# Substitutions in a minibinder against a plasmid stabilization system protein

A lone tryptophan on a strand marks this site, where the other residues all sit on helices and mix hydrophobic side chains with acidic and small ones. The target is a plasmid stabilization system protein from Planctomycetota, possibly just one domain of it, and the binder is a 69-residue miniprotein. Every structure and outcome here is computed rather than measured, so real binding may differ.

Target sequence: MDYKLIWSPDALTDIEAIGDYISRDSAFYAESTVLKIYESPQSLVNFPKQGRVIPEIGNQNIRELFVFQYRIIYEIKCDEIHILTVIHGKRLLERDQI

Starting binder: QQQQELTEEEEEEEEEEIVDEMMELFETAFEQFIEENGGPDDEFQREAFEKLKRLFRWILRFILRQAQQ

Backbone model:
């Protein structure tokens, strides 16, 4: 059965900030990056465990997809996939972001 | 037909006008969807919807640029 994908406000704010930051150098890369980050988690509704378990958390239900240099942090809750935050790949995830 | 004579600034302004029109259509359809199906009940979900609308603007710009390739 398909999972339902739910975006948190924090994750959407993160994408917007990423787009704003990139657009200072390239409108094209900002737009394509925003779209790629937004559309990539859609595959999770069919393959919820395709992202890897986040090393610093170690919870089987809190995973990440890597898109370009960004980490899309998500949680599997029953039949829902919650996109919690999007961070740069070199940043450590803080517990209060999830 | 004559769009290849536009400057980069003029082309960007035309693209933004198209994006603005698409956003108006989206917001109208979204408001009707909310009226028929109910909207977010709390501040968390309302904030998510507002941020999604702003994010949709980025998506429309990308789609428009892809159509012009």
């Amino acid at each position: 059965m398909d999972y339902k994908l739910i975006w948190s406000p924090d994750a959407l704010t993160d994408i917007e900030a990423i787009g704003d930051y990139i657009s200072r150098d390239s409108a094209f890369y900002a737009e394509s990056t925003v779209l790629k980050i937004y559309e990539s988690p859609q595959s999770l509704v069919n393959f919820p465990k395709q992202g890897r378990v986040i090393p610093e958390i170690g919870n089987q239900n809190i995973r990440e997809l890597f898109v370009f240099q960004y980490r899309i942090i998500y949680e599997i809750k029953c039949d829902e996939i919650h996109i919690l935050t999007v961070i740069h790949g070199k940043r450590l995830l803080e517990r209060d972001q999830i | 037909q004559q769009q290849q004579e536009l400057t980069e600034e003029e082309e960007e302004e035309e693209e933004e006008e198209i994006v603005d029109e698409m956003m108006e259509l989206f917001e109208t359809a979204f408001e009707q969807f909310i009226e028929e199906n109910g909207g977010p009940d709390d501040e968390f979900q309302r904030e998510a919807f507002e941020k999604l609308k702003r994010l949709f603007r980025w998506i429309l710009r990308f789609i428009l640029r892809q159509a012009q390739q």

Each step is made on the best design so far, called the reference, and judged against it. The first reference is the starting binder, which the model cannot place on the target with confidence.

## Step 1: Leu55Lys and Gln66Glu

Carrying Leu55Lys and Gln66Glu, the design is probably a weaker binder than the reference. Both substitutions put charges on the binder's second helix, one in place of a hydrophobic side chain. Neither design docks convincingly, so contacts cannot explain the drop, and the pair is discarded.

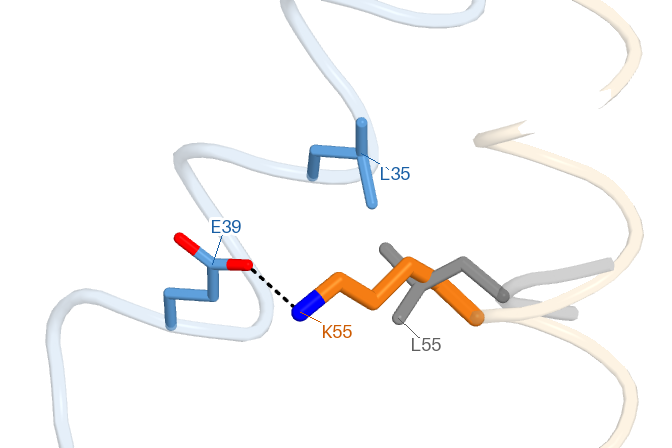
Leu55Lys near target Leu35 and Glu39, with the old binder laid onto the new pose, the old side chain gray, the new one orange and target residues blue. Throughout, dashed lines are the polar contacts of just the one model drawn; the text goes by what most predictions agree on, which may be fewer bonds.

## Step 2: Phe62Tyr

Phe62Tyr is expected to leave the strength of the complex about unchanged. It adds a hydroxyl to an aromatic ring on the second helix. The binder's placement stays uncertain, which leaves no contacts to interpret, and the reference stands.

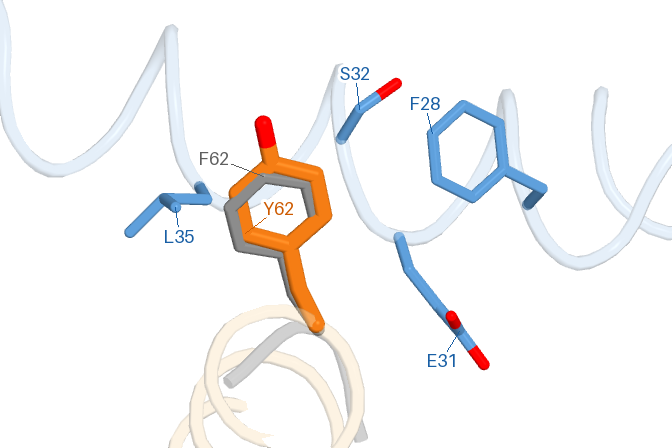
Phe62Tyr with target Phe28, Glu31, Ser32 and Leu35.

## Step 3: Gln66Met

All told, the Gln66Met variant is predicted to bind more strongly. The binder now settles into a defined pose, with Met66, near the end of the second helix, resting against target Phe28. A flexible, nonpolar thioether plausibly suits that aromatic ring better than glutamine's polar amide does. This becomes the reference.

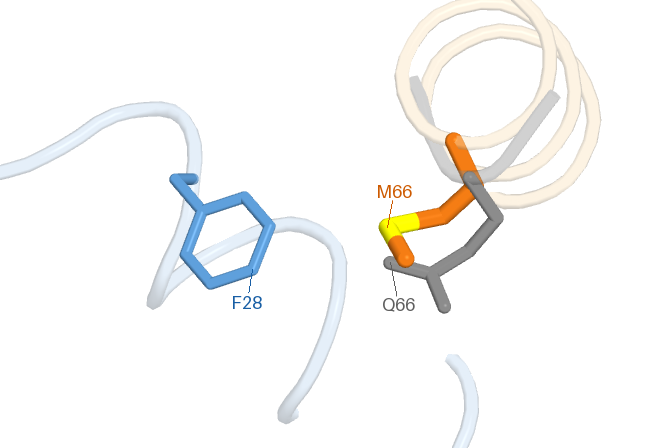
Gln66Met with target Phe28.

## Step 4: Phe44Glu and Phe62Tyr

With Phe44Glu and Phe62Tyr, the design probably binds no differently from the reference. Binder Phe44, early in the second helix, touches target Ser8 and Pro9, while Glu44 keeps only Pro9. Tyr62 lies against target Phe28, Glu31, Ser32 and Leu35, just as Phe62 does. Neither substitution is kept.

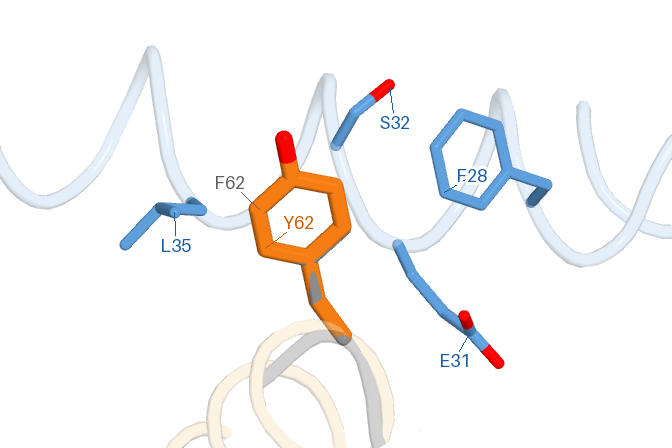
Phe62Tyr with target Phe28, Glu31, Ser32 and Leu35.

## Step 5: Phe62Tyr

On its own, Phe62Tyr is expected to make little difference to the complex. The ring keeps the same target neighbors, and the hydroxyl gains no hydrogen bond to them. This suggests that Phe44Glu is also roughly neutral in step 4, perhaps because it sits at the rim of the interface. Phe62 stays.

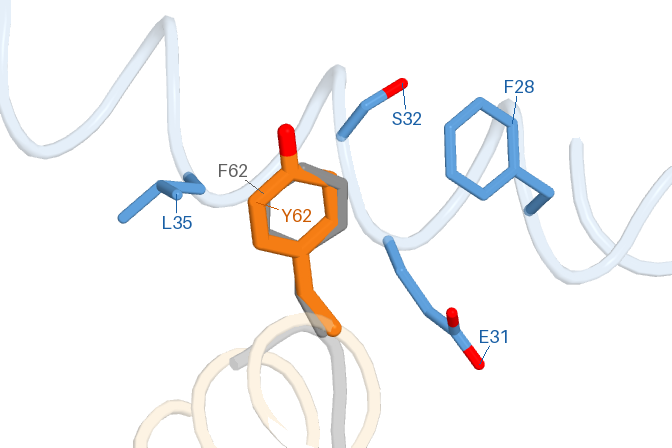
Phe62Tyr beside target Phe28, Glu31, Ser32 and Leu35.

## Step 6: Phe44Gln and Leu55Tyr

The variant with Phe44Gln and Leu55Tyr is predicted to bind far more weakly. In the reference, binder Leu55 nestles among target Ile15, Val34 and Tyr38, and Phe44 meets target Ser8 and Pro9. The variant has no reliable pose and is dropped. Since position 44 appears to tolerate glutamate, the likelier cause is a tyrosine too bulky for that hydrophobic hollow, though it is not tested alone.

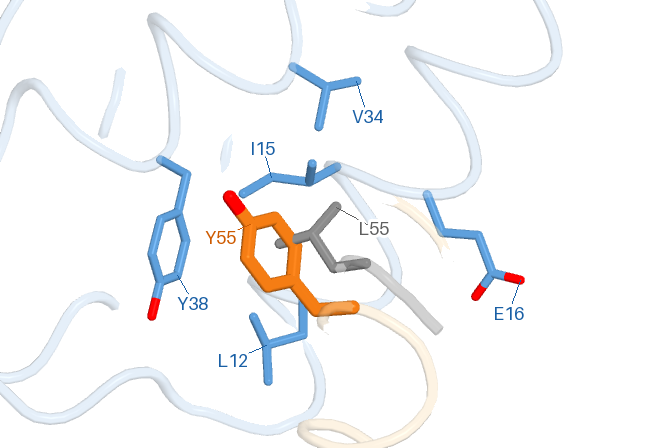
Leu55Tyr with target Leu12, Ile15, Glu16, Val34 and Tyr38.

## Step 7: Glu47Gly and Arg65Asn

Carrying Glu47Gly and Arg65Asn, the design is probably a much weaker binder. In the reference, binder Glu47 leans on target Pro9, while Arg65 lies against target Phe28 and forms a salt bridge with target Glu31. After the substitutions, the model no longer finds a convincing pose.

Glycine tends to destabilize helices, and asparagine has neither arginine's reach nor its charge. Either could be responsible, and both are discarded.

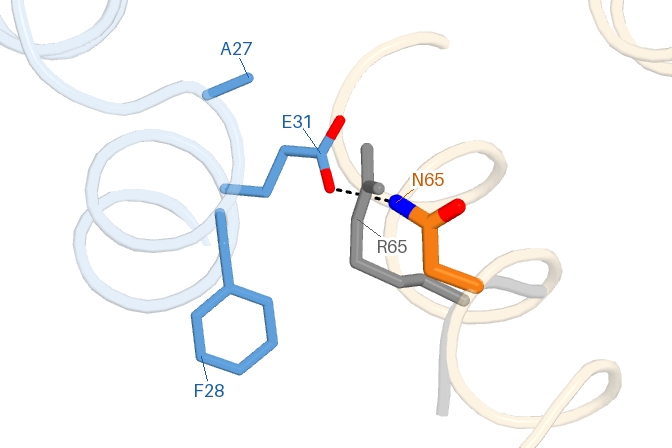
Arg65Asn with target Ala27, Phe28 and Glu31.

## Step 8: Phe44Glu and Leu55Phe

Together, Phe44Glu and Leu55Phe are expected to weaken the complex severely. The pose becomes uncertain, and the pair is not kept. Glu44 is tolerated in step 4, so suspicion falls on Phe55. Phenylalanine lacks tyrosine's hydroxyl yet fares similarly, which suggests that the ring itself fits poorly among target Ile15, Val34 and Tyr38.

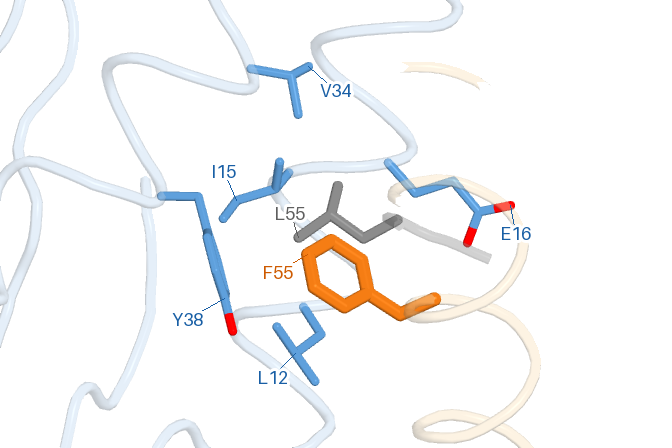
Leu55Phe with target Leu12, Ile15, Glu16, Val34 and Tyr38.

## Step 9: Leu55Val

All told, the Leu55Val variant binds more strongly in the model. Like leucine, Val55 touches target Ile15 and Tyr38, but it trades target Val34 for Leu12. The gain comes despite the loss of a hydrogen bond from binder Lys51 to target Thr13.

A smaller hydrophobic side chain may let the helix seat more comfortably, which would also fit the poor results with aromatic rings here. Val55 joins the reference.

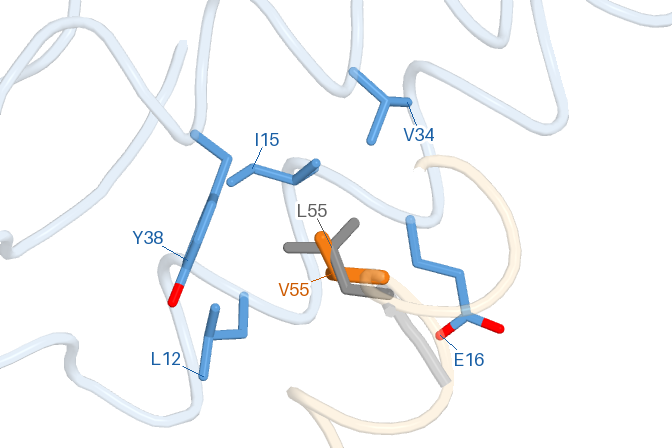
Leu55Val with target Leu12, Ile15, Glu16, Val34 and Tyr38.

## Step 10: Arg54Leu and Trp58Ile

With Arg54Leu and Trp58Ile, the design is probably a far weaker binder. In the reference, binder Arg54 packs against target Glu16 and forms a salt bridge with it. One helical turn along, Trp58 covers target Gly19, Ser23, Ala30, Glu31 and Val34.

The variant gives up both the charge and the broad ring, and it cannot be placed with confidence. The two effects are inseparable here, and the reference stands.

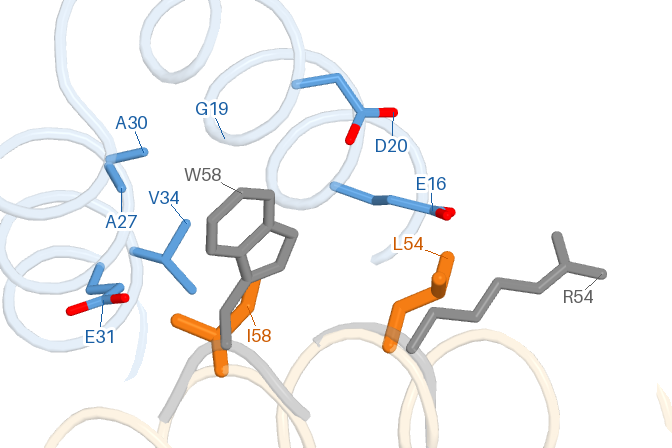
Trp58Ile and Arg54Leu, with the variant laid onto the earlier pose near target Glu16, Gly19, Asp20, Ala30, Glu31 and Val34.

## Step 11: Arg54Ala and Val55Ser

Arg54Ala with Val55Ser is expected to weaken the complex greatly. Alanine cannot make the salt bridge to target Glu16, and serine offers a small polar group where valine meets target Leu12, Ile15 and Tyr38. No dependable pose remains, and the pair is dropped. Steps 10 and 11 both remove Arg54, but each has another plausible cause of failure.

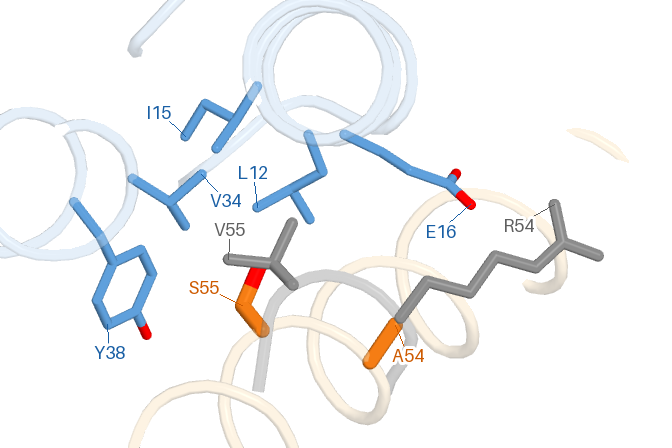
Val55Ser and Arg54Ala, with the variant laid onto the earlier pose near target Leu12, Ile15, Glu16, Val34 and Tyr38.

## Step 12: Gln32Ala and Trp58Tyr

The variant with Gln32Ala and Trp58Tyr is predicted to bind more strongly. Binder position 32, on the first helix, has no steady contact with the target before or after. Tyr58 gives up target Ser23 but retains Gly19, Ala30, Glu31 and Val34. It also hydrogen bonds to the target backbone at Gly19 and Asp20, and to the Asp20 side chain.

Glycine leaves the backbone accessible, so a flat ring tipped with a hydroxyl seems well suited to this patch. Alanine may also help by stabilizing its helix, so neither substitution gets sole credit. Both are carried forward.

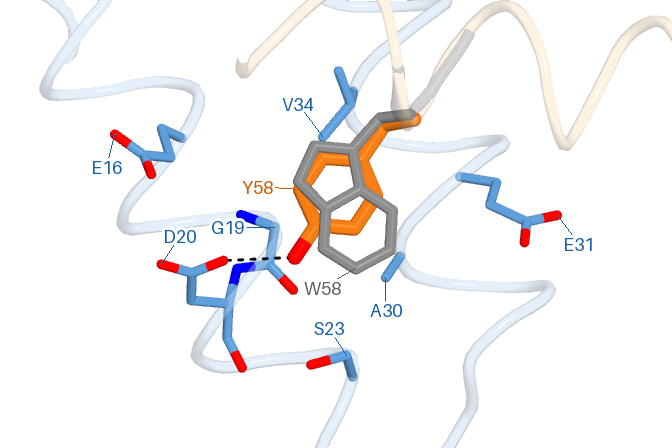
Trp58Tyr with target Gly19, Asp20, Ser23, Ala30, Glu31 and Val34.

## Step 13: Tyr58Gln

Carrying Tyr58Gln, the design is probably a much weaker binder. Gln58 touches only target Val34, and the hydrogen bonds to target Gly19 and Asp20 disappear. New contacts from binder Val55 to target Glu16 and from binder Ile59 to target Val34 do not compensate.

Polarity alone is evidently not enough. Since tryptophan also supports a defined pose, the ring's surface and reach probably matter. Tyr58 stays.

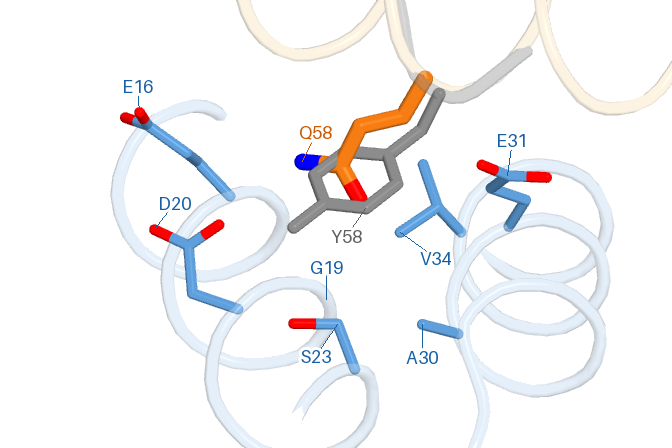
Tyr58Gln with target Gly19, Asp20, Ala30, Glu31 and Val34.

## Step 14: Met22Ile and Ala48Val

Met22Ile with Ala48Val is expected to strengthen the complex. Binder position 22, on the first helix, makes no lasting target contact in either form. Ala48 only grazes target Trp7, Pro9 and Leu12, whereas Val48 sits against Pro9. Binder Val55 and Phe56 also pick up contacts with target Tyr38 that the reference lacks.

Valine plausibly fills a small gap beside the proline, though Ile22 could contribute through the binder's own fold. Both enter the reference.

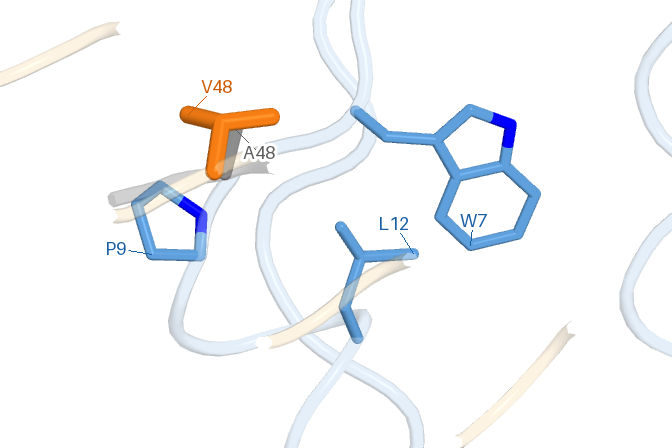
Ala48Val with target Trp7, Pro9 and Leu12.

## Step 15: Gly39Leu

All told, the Gly39Leu variant is predicted to bind more weakly. Position 39 lies in the loop between the binder's helices, and neither residue makes steady contact with the target. Binder Lys51 regains its hydrogen bond to target Thr13, so the contacts do not explain the loss. The turn may need backbone angles that come easily only to glycine. Gly39 stays.

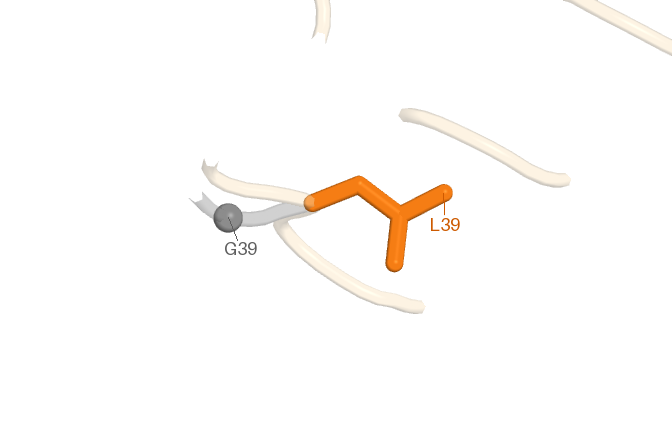
Gly39Leu, with no target residue close enough to be drawn.

## Step 16: Phe62Tyr

With Phe62Tyr, the design is probably no different a binder from the current reference. Either ring lies against target Phe28, Glu31, Ser32 and Leu35. Even with the changes elsewhere in the binder, the hydroxyl seems to add nothing, and Phe62 is retained.

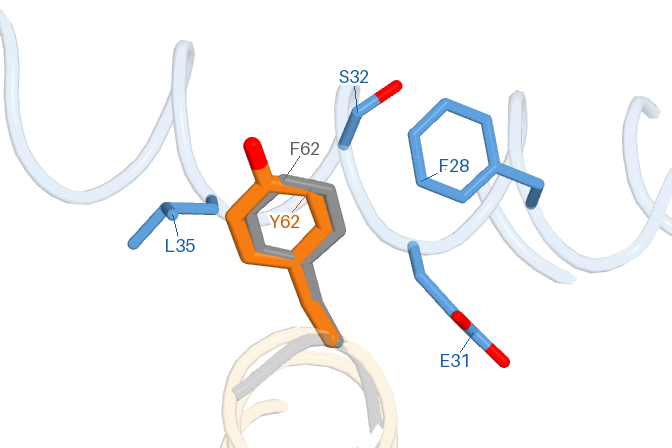
Phe62Tyr among target Phe28, Glu31, Ser32 and Leu35.

## Step 17: Phe62Arg

Phe62Arg is expected to weaken the complex. Arg62 still touches target Phe28, Glu31 and Ser32 and adds a hydrogen bond to Ser32, but it loses target Leu35. The bond from binder Lys51 to target Thr13 also reappears. Hydrophobic cover from a ring seems to be worth more here than these polar contacts, and the reference stands.

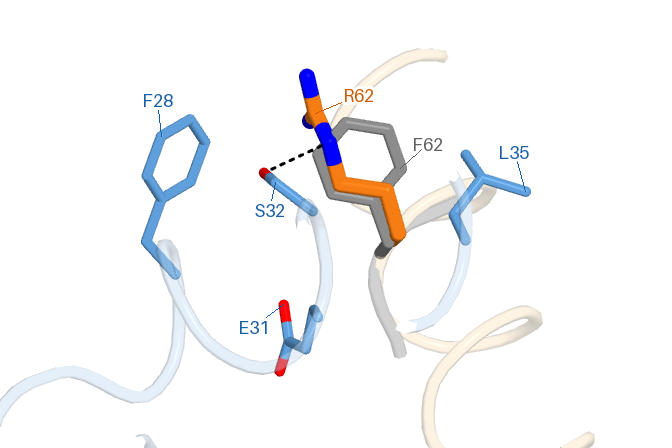
Phe62Arg with target Phe28, Glu31, Ser32 and Leu35.

## The resulting design

The best design comes from step 14 and carries Met22Ile, Gln32Ala, Ala48Val, Leu55Val, Trp58Tyr and Gln66Met. It is predicted to bind far better than the starting binder, with a confidently modelled interface.

Final binder: QQQQELTEEEEEEEEEEIVDEIMELFETAFEAFIEENGGPDDEFQREVFEKLKRVFRYILRFILRMAQQ

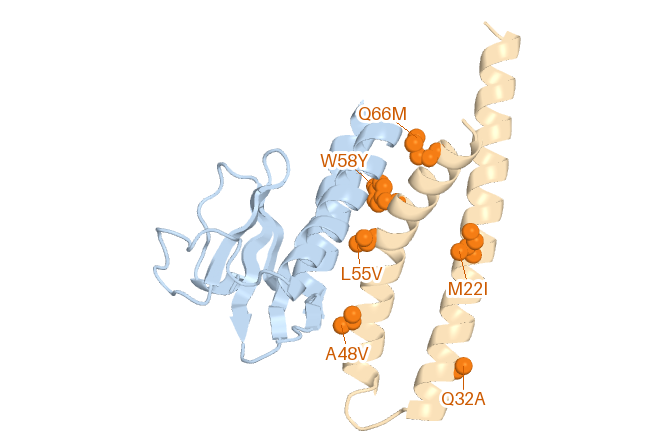
The whole final complex, with the target pale blue, the binder pale orange and the side chains that differ from the start shown as orange spheres.

## What this target wants from a binder

The predictions favor one long helix laid across the target's helical face. In the middle, they favor a compact hydrophobic residue at binder position 55, with valine the best of those tried, against target Leu12, Ile15 and Tyr38. Binder Leu52, Phe56 and Ile59 add packing around that tyrosine. Position 58 suits an aromatic ring, and the best design uses tyrosine, which also hydrogen bonds to target Gly19 and Asp20.

At one end, phenylalanine or tyrosine at binder position 62 covers target Phe28 and Leu35, and Met66 adds nonpolar contact with Phe28. At the other, binder Val48, Glu47 and Lys51 gather around target Pro9, and position 44 appears more forgiving. Binder Arg54 and Arg65 pair with target Glu16 and Glu31 and look worth keeping, although neither is tested alone.

The predictions argue against glutamine at binder position 58, arginine at 62 and leucine in place of the loop's Gly39. Aromatic, charged or polar residues at 55 and glycine at 47 also look risky, on the evidence of paired substitutions only. Extra hydrogen bonds do not by themselves make up for lost packing in these models, which favor a close hydrophobic fit with polar contacts added around it.